# Fitting an antibody to a Fis-like protein

A protein surface that mixes acidic, basic and aromatic side chains poses a chemical problem: a binder must cover the nonpolar patches without stripping water from charges it cannot pair. Here the surface belongs to a putative Fis-like DNA-binding protein from Legionellales, and the binder is an antibody Fv.

Target sequence: MTTIGNEAGDTTSSLAASVTQSVQKYFTELKGTDPVDLYQFVLEEIETPLFRAVMEHCKYNQSRAAIMLGISRGTLRTKLRRYFDDKYVGTRD

Starting Fv: VH: EVQLVQSGAEVKKPGSSVKVSCKASGGTFNDRAYSWVRQAPGQGLEWMGVINTDNGNTNYAQKFQGRVTITADESTSTAYMELSSLRSEDTAVYYCARGIMYSTALHSWGQGTLVTVSS VL: NFMLTQPHSVSESPGKTVTISCTRSSGDIRLGKVQWYQQRPGSAPTTVIYENNLRSSGVPDRFSGSIDSSSNSASLTISGLKTEDEADYYCQSGLFNPTYLVFGGGTKLTVL

The predicted pose of the binder on its target:
């Protein structure tokens, strides 16, 4: 799962295919052991770089980022604190 | 900036136990991973185990399985590591380190707690 | 489980570039993100690089991390070497579900 973004060089692969391939590699590495919390793990692996990229694009403007992401400012603020602690604290409209 | 402040140095006899505390401030305590890492004199870093504070789940390195217990107290924002059946080889500096859930990265480190085991 | 192997020591002159390797013994290096920690004598470790190539806050851009899948390794590169860079450096990776962390043996960097 930590490798979803590490399959560099597959320029023909869609985002969906990249996720599938990364999850399949992860199952192979587990050698028959079932993962726990797979949904939340994959979700946070995707959301972290997504929010980082959008916040940098928006020059740390939380209101603009929330609109672009299609989520409430409250939801965004909660997720930013979860993934980045105080890095984006104090950023505003 | 998150700060992790650990309890003070301890001198212990073989066969006893030690419990080291790690108080977090300046950031959220919940929904984080707290690892314990030790370093014997002149040696490298050795991972002991982790607790995830959103569900209380722990995982321990096989070397310490059965001797280490890692806990967390949300009301005091404090993680704990207890190591039992101490021997001289357990003399080390014990660090707590904090990471984001579902990440192997340790972003903040405590100052370390020297535990000396001698007869 | 896997091991991470680092050279025991490296040295280089001020102003030059040094690269510290971290080789994974089994499984693909890309399956676990790699971190790098700096530890000066008598001090706690500090995080320099996380998630293969991201710098922690306050870390100068002369520090960089990379992954090489052909050698199954990670590298920490320090350019413009300064005497204050003299420290022990540890790579670290791990697995999730369940969480398990693995440290390399450490590399003593000497700046001559």

All structures and binding changes come from computational prediction, not from experiment. Numbering runs sequentially along each chain. Antibody residues are marked VH or VL, and all others belong to the target. Each variant is made from the parent, the best design so far.

## Variant 1

Four mutations enter together: VH aspartate 31 to glutamine, VH tyrosine 102 to glutamine, VL glycine 32 to isoleucine and VL leucine 54 to glutamate. In the parent, VH Asp31 forms a salt bridge with target Arg82, and VH Tyr102 lies against Asp37, Gln40, Phe41 and Glu44. VL Gly32 and VL Leu54 only graze Thr2 and Arg52, respectively.

The combination is predicted to diminish binding and is dropped. No reliable binding geometry emerges. Losing a broad aromatic contact and a charge pair may be responsible, but the four effects cannot be separated.

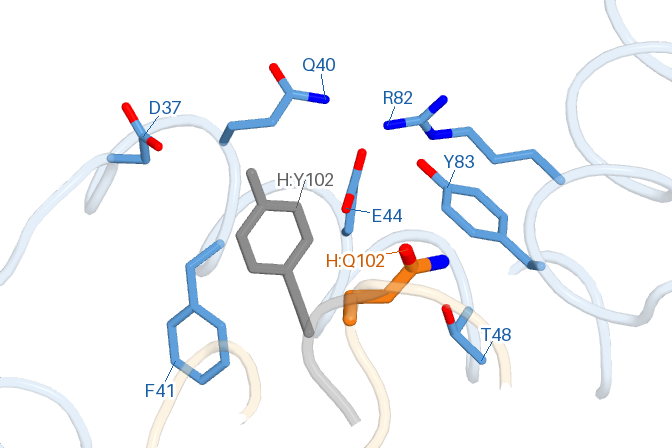
VH tyrosine 102 (gray) to glutamine (orange), with target residues including Asp37, Gln40, Phe41 and Glu44 in blue. In every panel, a dashed line is a polar contact in that particular model; the description keeps to bonds found in a majority of the models.

## Variant 2

The mutation is VH arginine 32 to serine. The arginine hydrogen-bonds to the backbone of target Arg81 and Arg82, rests against Arg82 and pairs with Asp85.

The result is a large predicted loss, so the parent stays. The complex cannot be modelled with confidence, but serine is presumably too short to span these partners, and it offers Asp85 no charge.

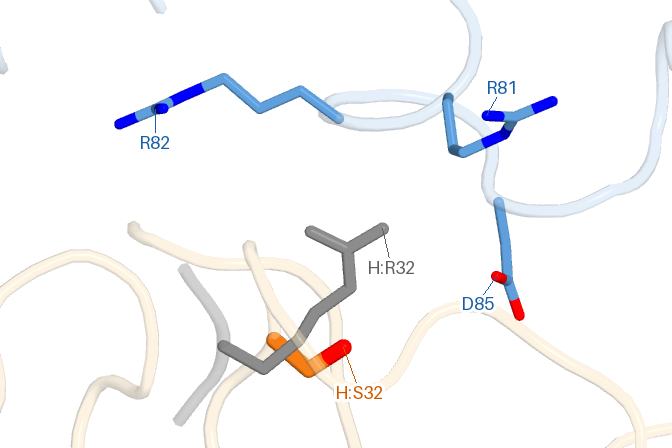
VH arginine 32 to serine, with target Arg81, Arg82 and Asp85.

## Variant 3

This variant changes VH glycine 26 to asparagine, at a CDR-H1 position that just brushes target Asp86.

The mutation is predicted to be neutral and is not kept. Asparagine makes the same marginal contact, suggesting that this position lies too far out to contribute much.

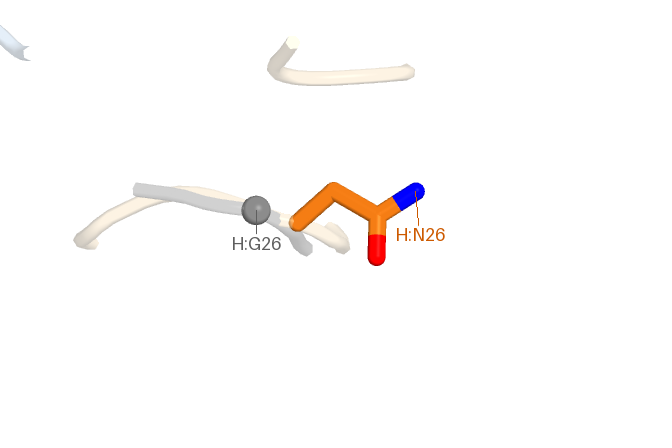
VH glycine 26 to asparagine, with no target residue near enough to show.

## Variant 4

VH arginine 98 to threonine accompanies VL phenylalanine 96 to methionine. The arginine forms a salt bridge with target Asp85. The phenylalanine contacts Thr2 and Phe41 and shares a backbone hydrogen bond with Tyr26.

This pair comes out far behind in the prediction and is discarded. Its placement on the target is uncertain, and the missing charge, the missing ring or both could be the cause.

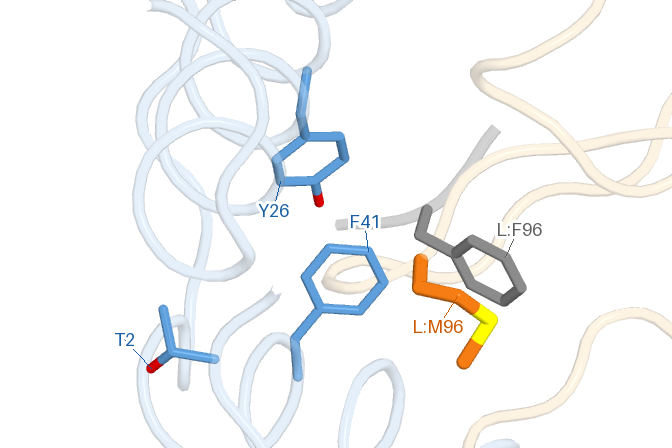
VL phenylalanine 96 to methionine, with target Thr2, Tyr26 and Phe41.

## Variant 5

Changing VL lysine 33 to glutamine alters a CDR-L1 residue that touches target Thr2 and pairs with Glu45.

A predicted loss follows, and the lysine stays. No dependable structure results. Because glutamine remains long and polar, the likeliest missing ingredient is the positive charge opposite Glu45.

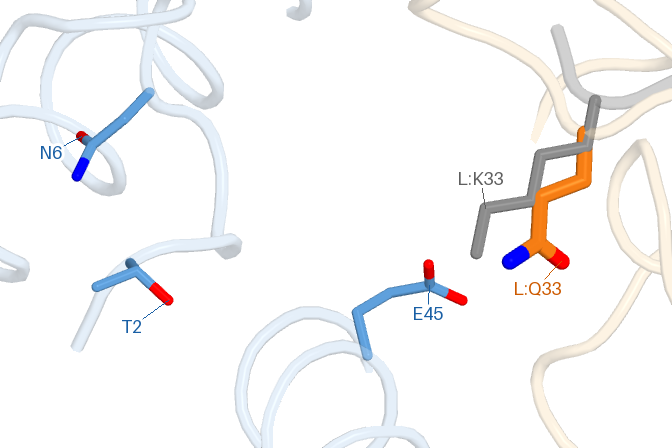
VL lysine 33 to glutamine, with target Thr2, Asn6 and Glu45.

## Variant 6

Here the mutation is VH arginine 32 to tyrosine, again at the residue that engages target Arg81, Arg82 and Asp85.

It is predicted to be strongly deleterious and is rejected, with no trustworthy geometry to inspect. Since a large side chain fares as poorly as serine, bulk alone seems unable to replace a flexible, positively charged hydrogen-bond donor.

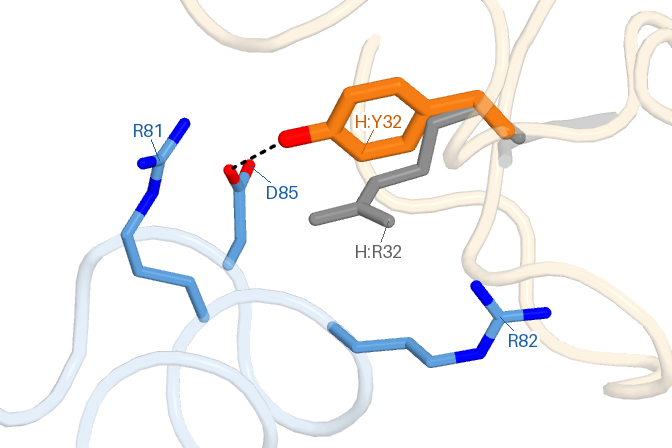
VH arginine 32 to tyrosine, with target Arg81, Arg82 and Asp85.

## Variant 7

All four mutations lie in VH: glycine 26 to histidine, aspartate 31 to glutamine, arginine 32 to glutamine and arginine 98 to histidine. The glycine skims target Asp86, the aspartate pairs with Arg82, and both arginines pair with Asp85. VH Arg32 also bonds to the target backbone.

The set is predicted to diminish binding sharply, leaving the parent in place. The Fv finds no well-defined position. Removing several neighbouring salt bridges is a plausible cause, although no single mutation can be blamed.

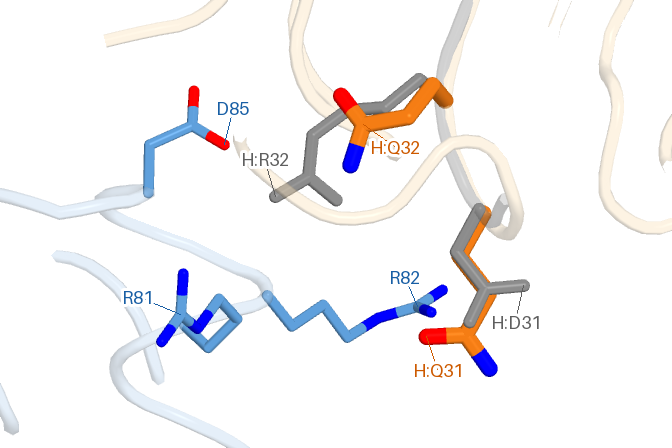
VH arginine 32 to glutamine and VH aspartate 31 to glutamine, overlaid on the parent's pose, with target Arg81, Arg82 and Asp85.

## Variant 8

In CDR-H3, the mutation is VH methionine 101 to proline. The methionine makes only glancing contact with target Glu44 and Arg82.

Proline is predicted to boost binding, and this variant becomes the parent. VH Pro101 settles against Arg82, although VH Arg32 loses its hydrogen bond to that residue's backbone. Proline restricts backbone rotation, so it may steady the loop while supplying a compact packing surface.

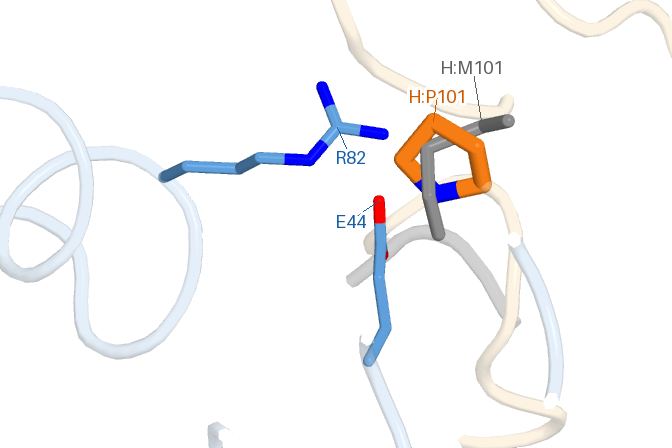
VH methionine 101 to proline, with target Glu44 and Arg82.

## Variant 9

Two CDR-L3 neighbours change: VL phenylalanine 96 to tyrosine and VL asparagine 97 to isoleucine. The phenylalanine contacts target Phe41 and has a backbone hydrogen bond with Tyr26. The asparagine lies against Pro35 and Val36 and bonds to the Val36 backbone.

Predicted binding is essentially unchanged, so neither is kept. Both hydrogen bonds disappear, while the tyrosine still meets Phe41. The isoleucine spreads over Pro35, Val36, Asp37, Leu38 and Phe41, and VL Pro98 reaches Val36. Extra packing may roughly offset the lost polar bonds.

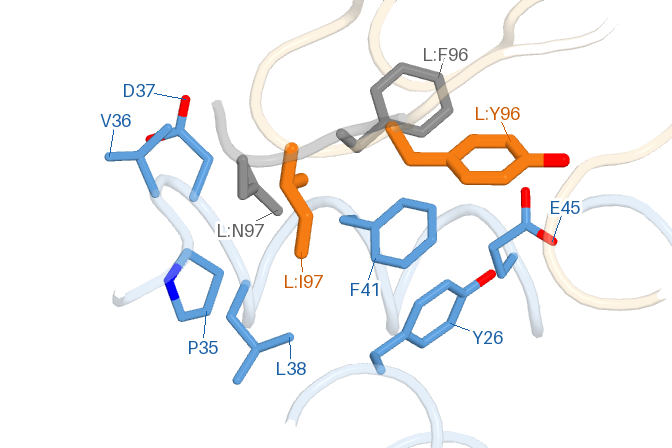
VL asparagine 97 to isoleucine and VL phenylalanine 96 to tyrosine, with target residues including Tyr26, Pro35, Val36 and Phe41.

## Variant 10

VL phenylalanine 96 to leucine is tested alone, at the position that meets target Phe41 and Tyr26.

The variant comes out behind in the prediction, and phenylalanine stays. Leucine preserves both interactions, VL Asn97 shifts from Pro35 to Phe41, and VH Asp31 regains a salt bridge with Arg82. These contacts do not explain the loss, though a flat ring may fit the aromatic surroundings better.

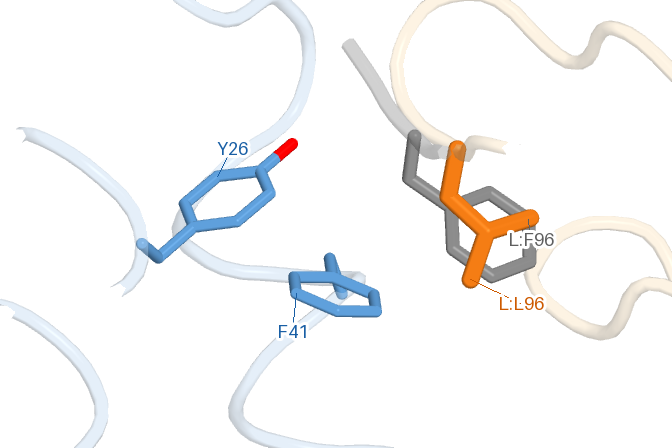
VL phenylalanine 96 to leucine, with target Tyr26 and Phe41.

## Variant 11

This variant combines VH asparagine 57 to arginine with VL asparagine 97 to proline. VH Asn57 scarcely reaches target Asp37, while VL Asn97 contacts Pro35 and Val36 and bonds to the latter's backbone.

Together they give a predicted gain and pass into the parent. VH Arg57 forms a salt bridge with Asp37, VL Pro97 keeps only the Pro35 contact, and VH Arg32 recovers its bond to the Arg82 backbone. The new charge pair is an attractive explanation, but a stiffer CDR-L3 could also contribute.

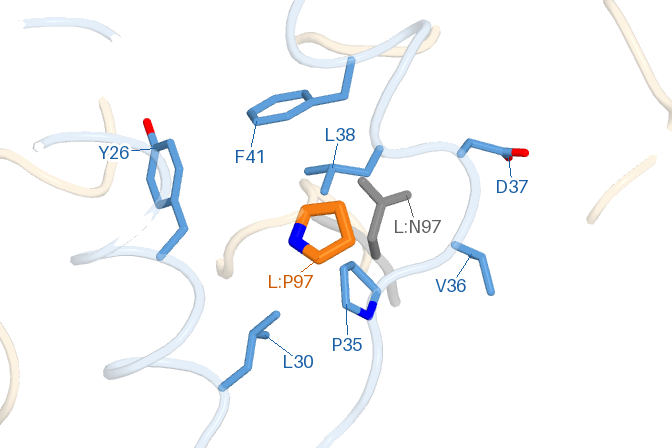
VL asparagine 97 to proline, with target residues including Pro35, Val36 and Asp37.

## Variant 12

The mutation is VL aspartate 28 to tyrosine. This aspartate pairs with target Lys25 in the starting design, but in the present parent it only grazes Lys25 and Glu29.

The change is predicted to be deleterious and is set aside. Tyrosine merely brushes Glu29, and VH Arg32 again loses its bond to the Arg82 backbone. The variant may give up a loose attraction to Lys25 without gaining useful packing.

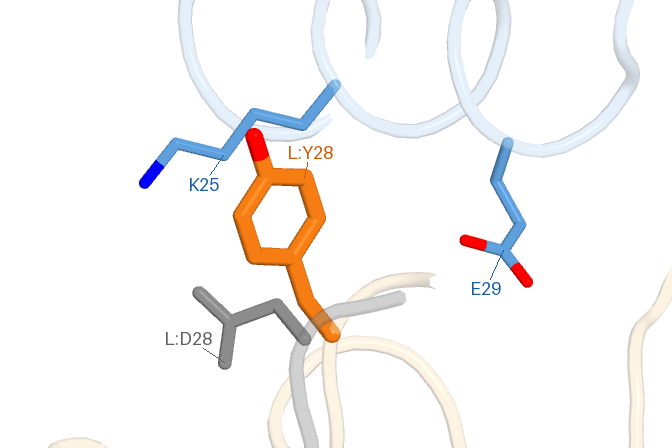
VL aspartate 28 to tyrosine, with target Lys25 and Glu29.

## Variant 13

The mutations are VH arginine 32 to lysine, VH isoleucine 100 to proline, VH tyrosine 102 to phenylalanine and VL arginine 30 to glutamate. VH Arg32 engages target Arg81, Arg82 and Asp85, and VH Ile100 touches Tyr83. VH Tyr102 covers Asp37, Gln40, Phe41 and Glu44, while VL Arg30 sits near the similarly charged Lys25.

This set comes out ahead in the prediction, and all four are carried forward. Lysine keeps the backbone hydrogen bonds and the Asp85 bridge, proline still meets Tyr83, and phenylalanine retains all the ring's partners except Phe41. VL Glu30 has no stable contact. Elsewhere, VL Phe96 gains Leu30 and VL Pro97 leaves Pro35. Reduced repulsion and a more rigid CDR-H3 may both help, but neither is tested alone.

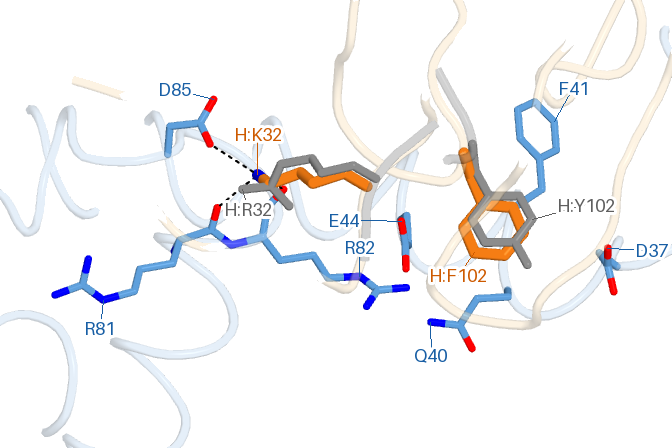
VH tyrosine 102 to phenylalanine and VH arginine 32 to lysine, with target residues including Gln40, Glu44, Arg82 and Asp85.

## Variant 14

In CDR-H2, VH aspartate 54 to tyrosine replaces a residue that forms a salt bridge with target Arg82.

The mutation is predicted to be beneficial and joins the parent. Tyrosine hydrogen-bonds to Gln40 and lies against both Gln40 and Arg82. Target Glu44 also gains packing from VH Pro101 and backbone hydrogen bonds with VH Phe102 and VH Ser103. Exposed salt bridges often contribute little because water competes for both charges, so this wider network probably outweighs the lost pair.

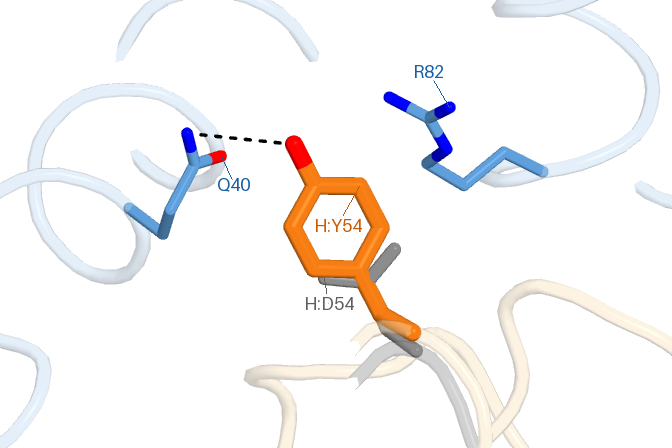
VH aspartate 54 to tyrosine, with target Gln40 and Arg82.

## Variant 15

The mutation is VL proline 98 to isoleucine, where the proline rests against target Phe41.

The prediction is about level with the parent, which is retained. Isoleucine makes no lasting contact with the target, suggesting that this touch on Phe41 is dispensable.

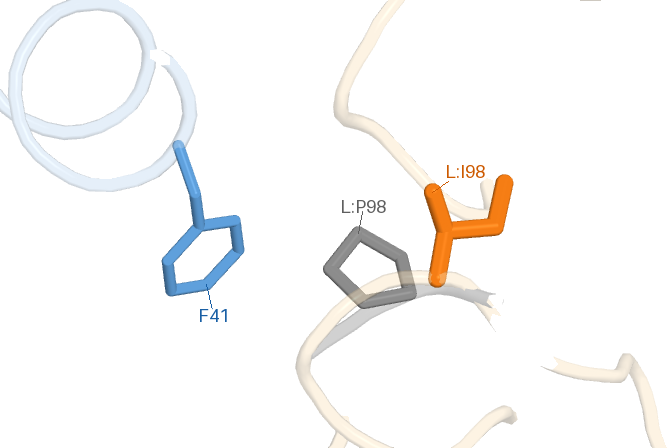
VL proline 98 to isoleucine, with target Phe41.

## What the target asks of a binder

Variant 14 is the best design overall, with a confidently modelled interface and a large predicted gain over the start. It carries Lys32, Tyr54, Arg57, Pro100, Pro101 and Phe102 in VH, and Glu30 and Pro97 in VL.

Final Fv: VH: EVQLVQSGAEVKKPGSSVKVSCKASGGTFNDKAYSWVRQAPGQGLEWMGVINTYNGRTNYAQKFQGRVTITADESTSTAYMELSSLRSEDTAVYYCARGPPFSTALHSWGQGTLVTVSS VL: NFMLTQPHSVSESPGKTVTISCTRSSGDIELGKVQWYQQRPGSAPTTVIYENNLRSSGVPDRFSGSIDSSSNSASLTISGLKTEDEADYYCQSGLFPPTYLVFGGGTKLTVL

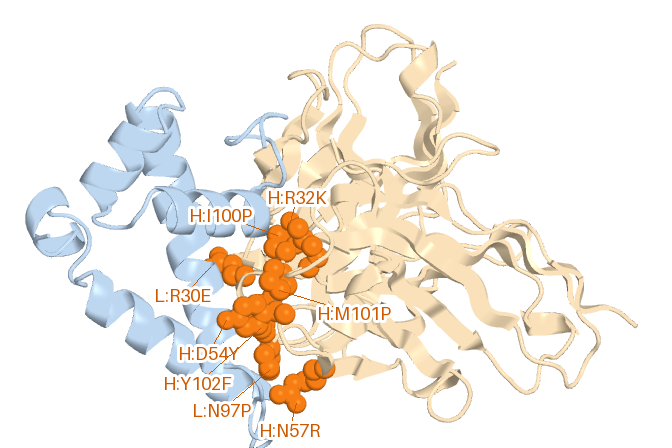
The final complex, with the target pale blue, the Fv pale orange and side chains that differ from the start as orange spheres.

The predictions favor positive side chains opposite the target's carboxylates: arginine or lysine at VH 32 for Asp85, and lysine at VL 33 for Glu45. VH Arg98 (facing Asp85) and VH Arg57 (facing Asp37) fit this pattern, although neither is tested alone. Further modelled salt bridges join VH Asp31 to Arg82, VL Arg24 to Glu29 and VL Glu51 to Arg52.

Between these charges, the predictions favor rings: tyrosine at VH 54 against Gln40 and Arg82, an aromatic residue at VH 102 over Asp37, Gln40, Phe41 and Glu44, and phenylalanine at VL 96 against Tyr26, Leu38 and Phe41. Proline suits VH 101 and is accommodated at VH 100 and VL 97.

They argue against uncharged replacements at VH 32 or VL 33, leucine at VL 96 and tyrosine at VL 28. On this surface, an added ring appears worthwhile only where it finds something to lie against and leaves the anchoring charge pairs intact.